# Nanobody variants against a TNase-like domain-containing protein

The target is a TNase-like domain-containing protein.

Target sequence: MVVPASNKLIDYAITGAVEPRTEPIEGRFVTCVGAQRINCVVDGDTFWYRAVKYRISDINTPEIGRPACERERALGLEAQVALLDALNGGDLVMERRERRDTDRYGRKLRVVLHDGRSVGDDMIARGIAHRWEGHKQNWCG

Starting nanobody, numbered sequentially along the chain: QLQLVESGGGLVQAGGSMRLSCAASRNVATIDVGWHRQAPGKQRELVAKIRDDVTNYADSVKGRFTISRDNTKNTVYLQMNSLKVEDTAVYYCAAEVPLLNKTYWGQGTQVTVSS

Predicted complex (target, then binder):
């Protein structure tokens, strides 16, 4: 006869009384064009998923819309493509790592993970993103 | 996740031609997509690769094989001309996503060249 407390502890641990804060990212992605924004990439740190706008909270990537220099534009386009390719590769999850769920612009704040590793960390290693430290860093030199 | 499906393989006489197709389940326009082949008892080898409009070929197939892409269909093609018995292999489509350090593979399609 199985001890009731044992069964309860096993069920509690398996079910997880507190839901995990991770969510898979699925579907096809394109670069954002026009007003129809369902699954699309704005730039290297901003994308839409299921018509909700997300900001990758651990990094900042170069600006594409109003770059301060040509180097910033070029790196920003590279970061955009890199994020697009990663999202279309698949096997990504996103995880809330900020206390707040959204920023002041209404974007959901998430870290994007592949095999437990931050995609943002990989973008930093490639030189197409900076660690987010509360402000934008300089791309022009 | 990204899925790749090869088609177009089969039996062909030496000197003949064949076209392979690789249909991708997602947008691969900016991704490195290529063809590899593995003959019986040999290691898998790169045959041809395309990214954007830039193509690369193994020396053994230059001038005979052409890789191309139709982005409206998310499909990559390998046109194989002047086929030789040595081209007999299972041909695999592969897509490389460097940011993820990952290569996605198809199931393969058999190409058999008879003399």
């Amino acid at each position: 006869m199985v001890v009731p407390a044992s069964n309860k502890l096993i069920d509690y641990a398996i079910t997880g009384a507190v839901e995990p804060r991770t969510e898979p990212i699925e579907g096809r992605f394109v670069t954002c064009v026009g007003a129809q924004r369902i699954n699309c990439v704005v730039d290297g740190d901003t994308f839409w998923y299921r018509a909700v706008k997300y900001r990758i909270s651990d990094i900042n990537t170069p600006e594409i819309g109003r770059p301060a220099c040509e180097r910033e534009r070029a790196l920003g386009l590279e970061a955009q493509v890199a994020l697009l390719d990663a999202l279309n590769g698949g096997d990504l999850v996103m995880e809330r790592r900020e206390r707040r769920d959204t920023d002041r612009y209404g974007r959901k704040l998430r870290v994007v993970l592949h095999d437990g590793r931050s995609v943002g960390d990989d973008m930093i290693a490639r030189g197409i993103a900076h660690r987010w430290e509360g402000h934008k860093q300089n791309w022009c030199g | 996740q990204l899925q790749l499906v090869e088609s177009g393989g089969g039996l062909v006489q030496a000197g003949g031609s064949m076209r392979l197709s690789c249909a991708a389940s997602r947008n691969v326009a900016t991704i490195d997509v290529g063809w590899h082949r593995q003959a019986p008892g040999k290691q898998r080898e790169l045959v041809a690769k395309i990214r954007d409009d830039v193509t690369n070929y193994a020396d053994s197939v230059k001038g005979r094989f052409t890789i191309s892409r139709d982005n409206t269909k998310n499909t990559v093609y390998l046109q194989m001309n002047s086929l030789k018995v040595e081209d007999t292999a299972v041909y695999y489509c592969a897509a490389e996503v460097p940011l993820l350090n990952k290569t996605y593979w198809g199931q393969g399609t058999q190409v058999t060249v008879s003399s």

All complexes described here are computer models, and the binding outcomes are predicted from them rather than measured.

## R26→Y

The R26→Y variant should bind the target far less tightly than the starting nanobody, which is the first template. In the template, R26 of CDR1 hydrogen-bonds to the backbone of target G27 and L87 and lies against G27, R28 and N88. The tyrosine design cannot be placed reliably on the target. A rigid ring with a hydroxyl is probably a poor substitute for arginine, whose long, flexible side chain can donate hydrogen bonds in several directions.

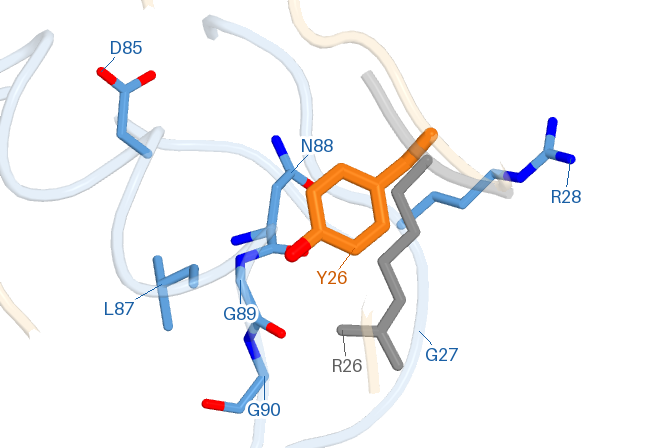
R26→Y laid onto the template's pose, with the old side chain in gray, the new one in orange and target residues, including G27, R28, L87 and N88, in blue. In every panel, a dashed line is a polar contact in that particular model; only those that persist from model to model count as bonds in the text.

## T30→I

It would seem from the models that T30→I leaves affinity lower. T30, also in CDR1, touches V81 and hydrogen-bonds to D85 on a target helix, whereas isoleucine, which has no hydroxyl, rests on L84. Elsewhere, binder R51 gains a salt bridge to target D85, and binder Y104 a hydrogen bond to target D91. However, binder R26 loses its bond to the target's L87 backbone, and binder K102 its salt bridge to D91. The losses appear to outweigh the gains, and T30 stays.

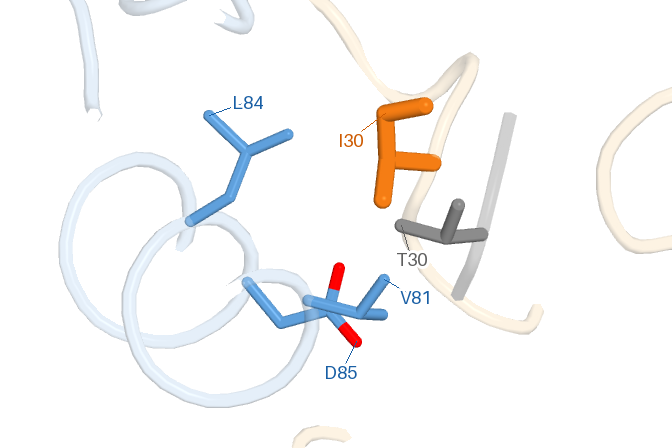
T30→I beside target V81, L84 and D85.

## L99→W

The expectation is that L99→W greatly weakens binding. L99 in CDR3 sits among target A82, V119, D122 and M123, a largely nonpolar patch formed by helices. With tryptophan, no dependable complex emerges. The indole is hydrophobic too, but is likely too bulky for the space that leucine fills.

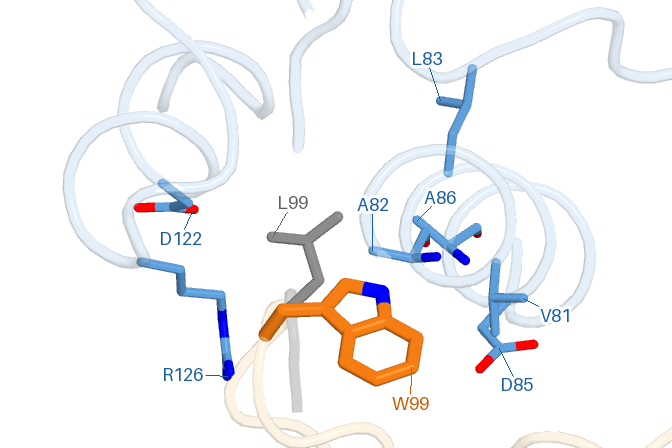
L99→W superposed on the template's pose, near target A82, A86, D122 and R126.

## R26→L

With R26→L, the binder is predicted to hold the target much more loosely. Leucine keeps some of the aliphatic character of R26, but its side chain cannot hydrogen-bond to the backbone of target G27 or L87, and the design finds no well-defined position. This suggests that nonpolar contact alone is not enough here.

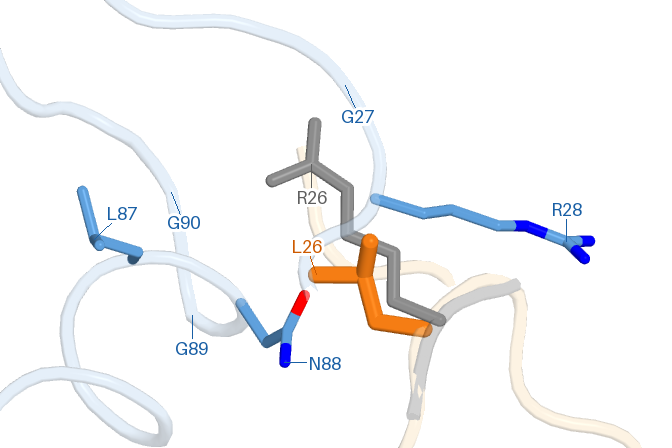
R26→L laid onto the template's pose, with target G27, R28, L87 and N88.

## L99→Y

With L99→Y in place, computed binding falls sharply. Leucine's fit against target A82, V119, D122 and M123 gives way to an uncertain placement of the binder. As with tryptophan, a large flat ring may be the wrong shape for this patch, and tyrosine adds a hydroxyl that is costly to bury without a partner. The starting nanobody remains the template.

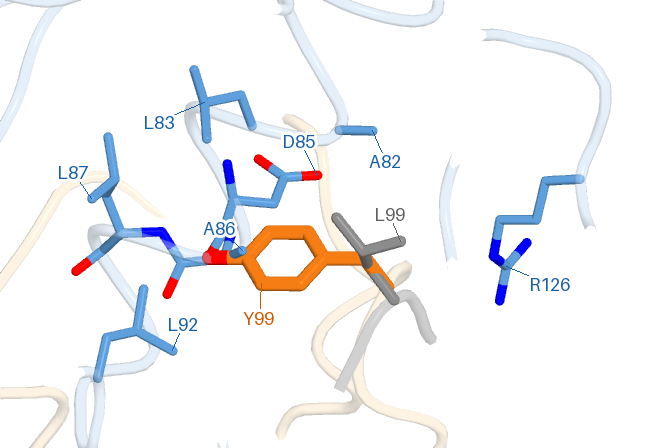
L99→Y overlaid on the template's pose, among target A82, L83, A86 and R126.

## D52→G

The D52→G variant should bind the target more tightly than the template. Neither aspartate nor glycine at this CDR2 position makes a lasting contact with the target, so the contacts do not explain the gain. Removing a negative charge might ease the approach to a site containing acidic residues, or glycine might relax the loop, but both ideas are speculative. This design becomes the template.

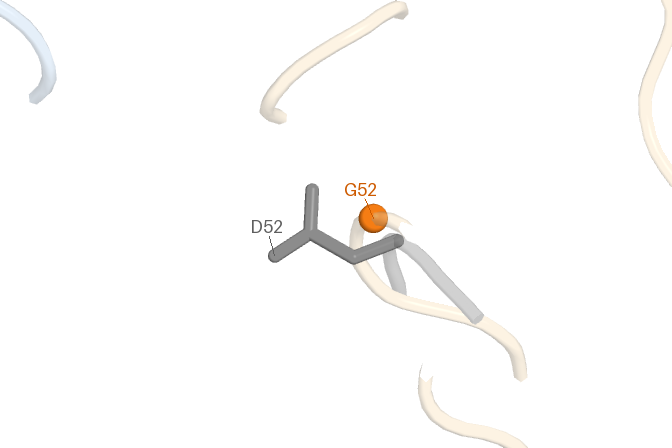
D52→G, with no target residue near enough to be drawn.

## K102→R

K102→R appears to leave predicted affinity far lower. K102 in CDR3 forms a salt bridge with target D91. Arginine preserves the positive charge, yet the models give no trustworthy arrangement for it. Charge alone therefore seems insufficient, perhaps because the broader guanidinium group fits poorly where lysine's amine sits.

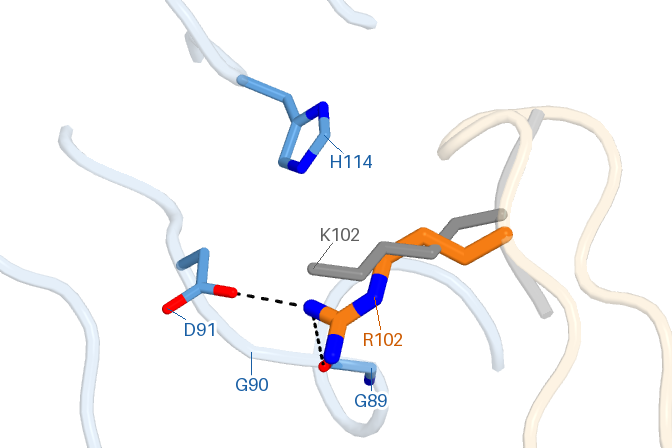
K102→R with target G89, G90, D91 and H114.

## L100→N

L100→N is expected to weaken binding severely. L100 in CDR3 nestles against target A86, L92 and H114, where a helix, a strand and a loop come together. Asparagine is similar in size but polar, and the design has no settled binding mode. Its amide would presumably give up water without replacing leucine's hydrophobic contact.

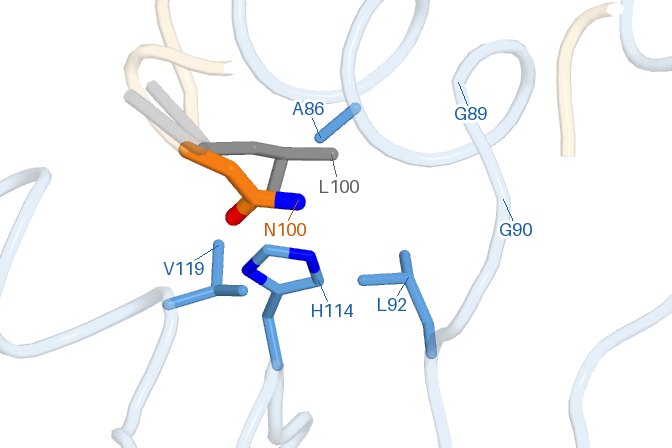
L100→N laid onto the template's pose, near target A86, L92 and H114.

## R26→Q

Once R26→Q is introduced, the modelled binder grips the target far more loosely. Glutamine can donate hydrogen bonds, but it is shorter than arginine and uncharged, and the binder's position becomes uncertain. Together with tyrosine and leucine, it suggests that linking the backbone of target G27 and L87 takes arginine's reach and guanidinium group.

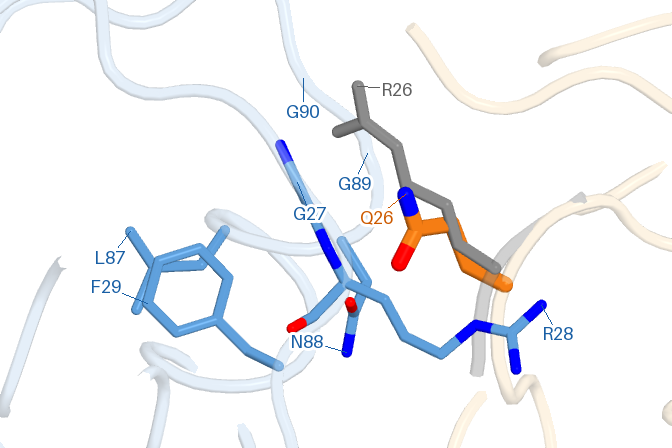
R26→Q superposed on the template's pose, with target G27, R28, F29, L87 and N88.

## L100→F

With L100→F in place, predicted binding drops steeply. Phenylalanine is nonpolar like the leucine that meets target A86, L92 and H114, but it yields no convincing complex. The site seems to select for shape as well as hydrophobicity. The template still carries only D52→G.

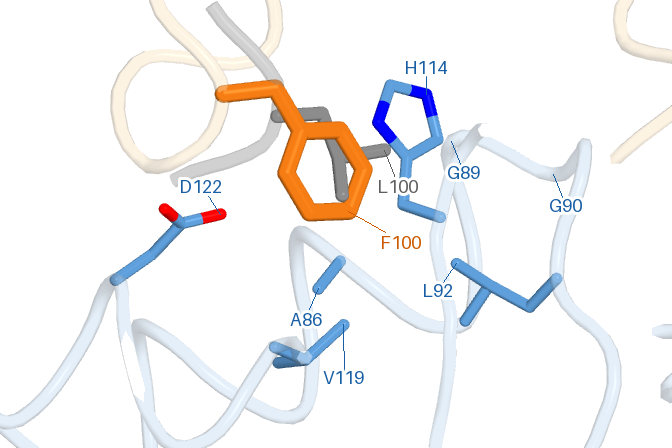
L100→F among target A86, L92, H114 and V119.

## P98→Q

The P98→Q variant should bind more tightly than the template. P98 in CDR3 hydrogen-bonds through its backbone to target R126, and glutamine does the same, so no new contact accounts for the improvement. Release from proline's ring may let the loop seat the neighboring L99 and L100 more comfortably. P98→Q joins D52→G in the template.

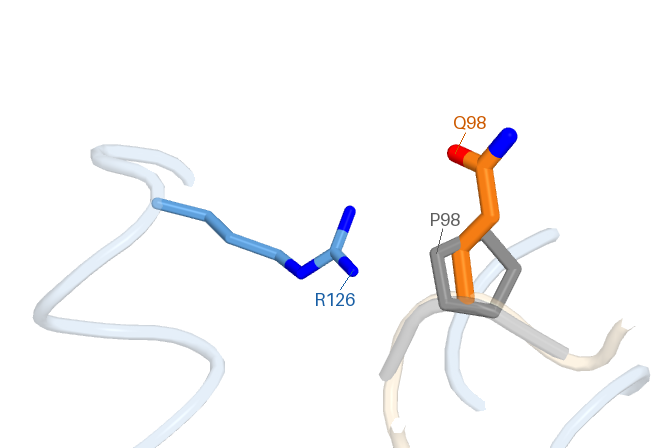
P98→Q next to target R126.

## L100→H

The models suggest that L100→H leaves affinity much lower. In place of leucine's contacts with target A86, L92 and H114, they offer no clear picture of the interface. Histidine is polar like asparagine and ring-shaped like phenylalanine, and all three results are consistent with a preference for a branched aliphatic side chain.

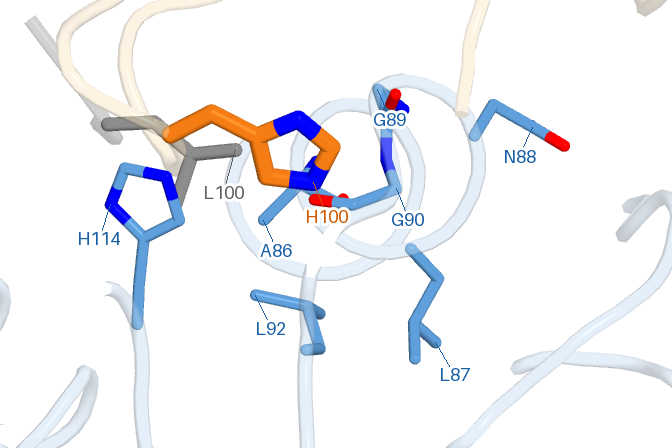
L100→H overlaid on the template's pose, beside target A86, L92 and H114.

## Q98→Y

The prediction is that Q98→Y greatly weakens binding. The backbone hydrogen bond from Q98 to target R126 disappears, and tyrosine leans against R126 instead. Aromatic rings often pair well with arginine, but here the ring may displace the loop from the position that proline and glutamine both allow. Q98 is retained.

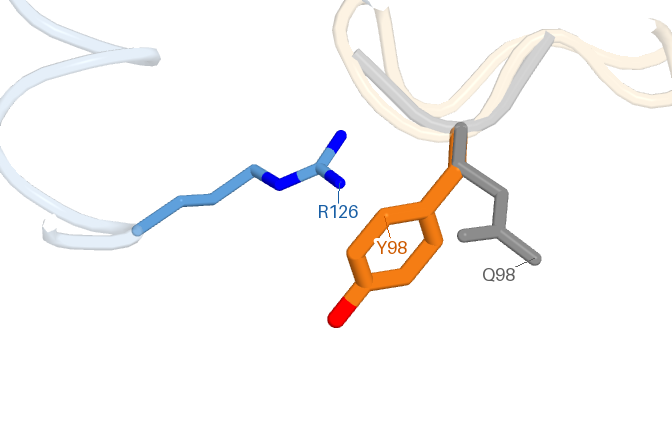
Q98→Y next to target R126.

## T30→R

Carrying T30→R, the binder is expected to attach far more loosely. The small threonine contacts target V81 and hydrogen-bonds to D85. Arginine could in principle pair with that aspartate, but the design does not dock in any reliable way. There may be too little room for so long a side chain against the helix.

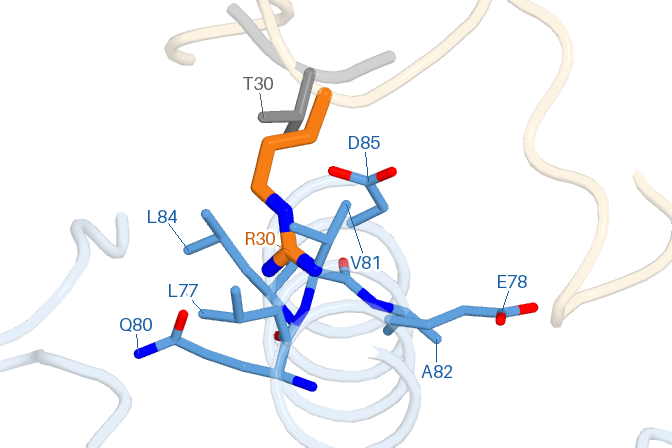
T30→R laid onto the template's pose, along target E78, V81, L84 and D85.

## L99→Y with D52→G + P98→Q

With L99→Y added to the current template, computed binding again falls sharply. Leucine still lies against target A82, V119, D122 and M123, and tyrosine again leaves the complex unresolved. The mutations already adopted do not appear to make room for an aromatic ring here.

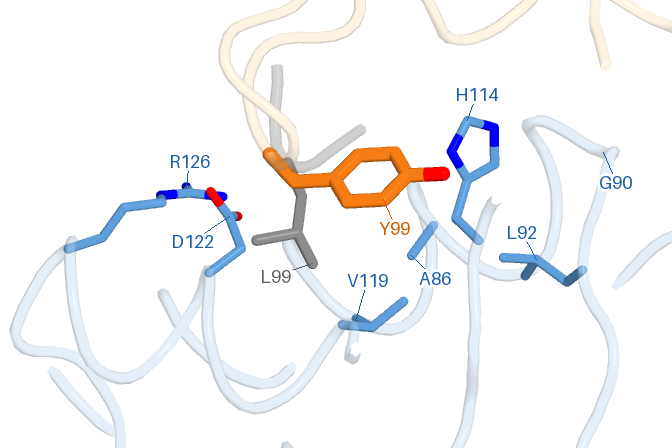
L99→Y with target A86, V119, D122 and R126.

## I31→M

The I31→M variant should bind the target more tightly than the template. I31 in CDR1 touches target D85, and methionine keeps that contact while extending to N88. Its longer, unbranched side chain probably follows the helix surface more closely. Binder R26 no longer rests against target G27, apparently a tolerable loss, and I31→M is carried into the template.

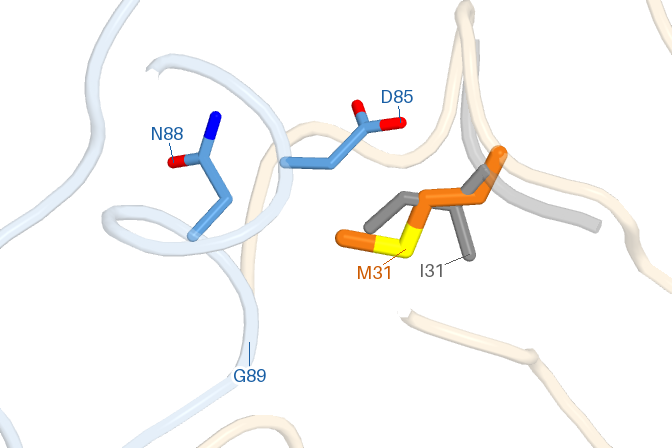
I31→M beside target D85, N88 and G89.

## T30→I with I31→M + D52→G + P98→Q

On this template too, T30→I would seem to leave predicted affinity lower. Isoleucine now keeps the contact with target V81 and adds L84, but the hydrogen bond to D85 is lost. That loss is common to both isoleucine designs, which suggests that threonine's hydroxyl is worth more than extra nonpolar surface. The mutation is not kept.

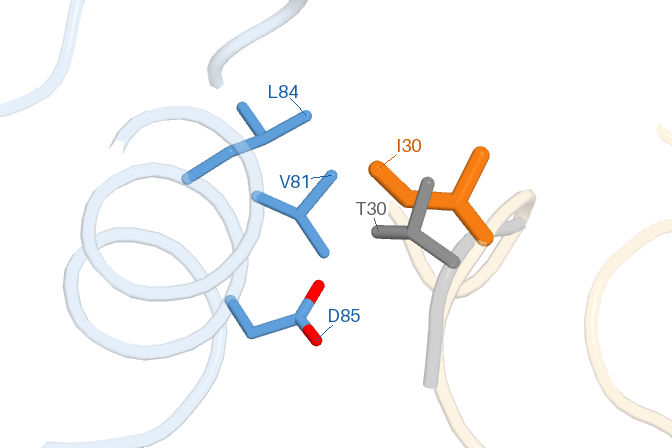
T30→I with target V81, L84 and D85.

## I31→M + D52→G + P98→Q

The best design overall combines I31→M + D52→G + P98→Q. It is predicted to bind far better than the starting nanobody, and its interface is modelled with confidence.

Final sequence: QLQLVESGGGLVQAGGSMRLSCAASRNVATMDVGWHRQAPGKQRELVAKIRGDVTNYADSVKGRFTISRDNTKNTVYLQMNSLKVEDTAVYYCAAEVQLLNKTYWGQGTQVTVSS

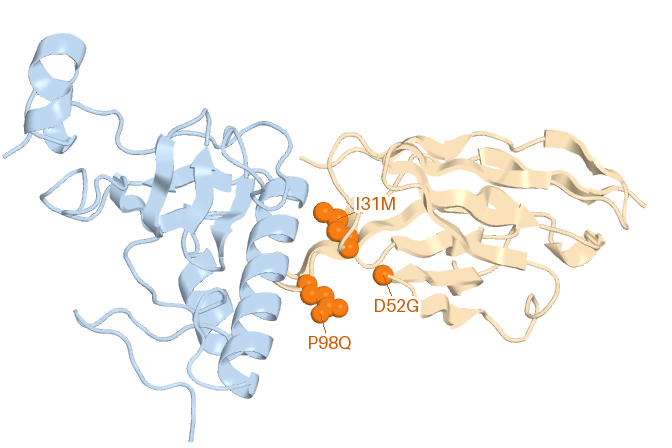
The whole final complex, with the target in pale blue, the binder in pale orange and the side chains that differ from the start as orange spheres.

In this complex, binder T30, M31 and V97 gather around target D85, while L99 and L100 keep their original partners. Binder R26 hydrogen-bonds to the backbone of target L87 and G90, and binder N27 to that of target F29. Binder Q1, L2 and Y104 hold the target loop from G89 to D91 through hydrogen bonds involving backbone atoms. The earlier links from binder Q98 to target R126 and from binder K102 to target D91 are not evident in the final model, so their importance is uncertain.

The predictions favor a binder that combines closely fitted aliphatic side chains with hydrogen bonds to the target's backbone and to D85. On the binder, that means leucine at 99 and 100, arginine at 26, a small hydroxyl-bearing threonine at 30 and a flexible methionine at 31. They also favor glycine at 52, glutamine at 98 and lysine over arginine at 102, for less clear reasons. They disfavor aromatic rings at 98 to 100, polar side chains at 100, isoleucine or arginine at 30, and every tested replacement of R26.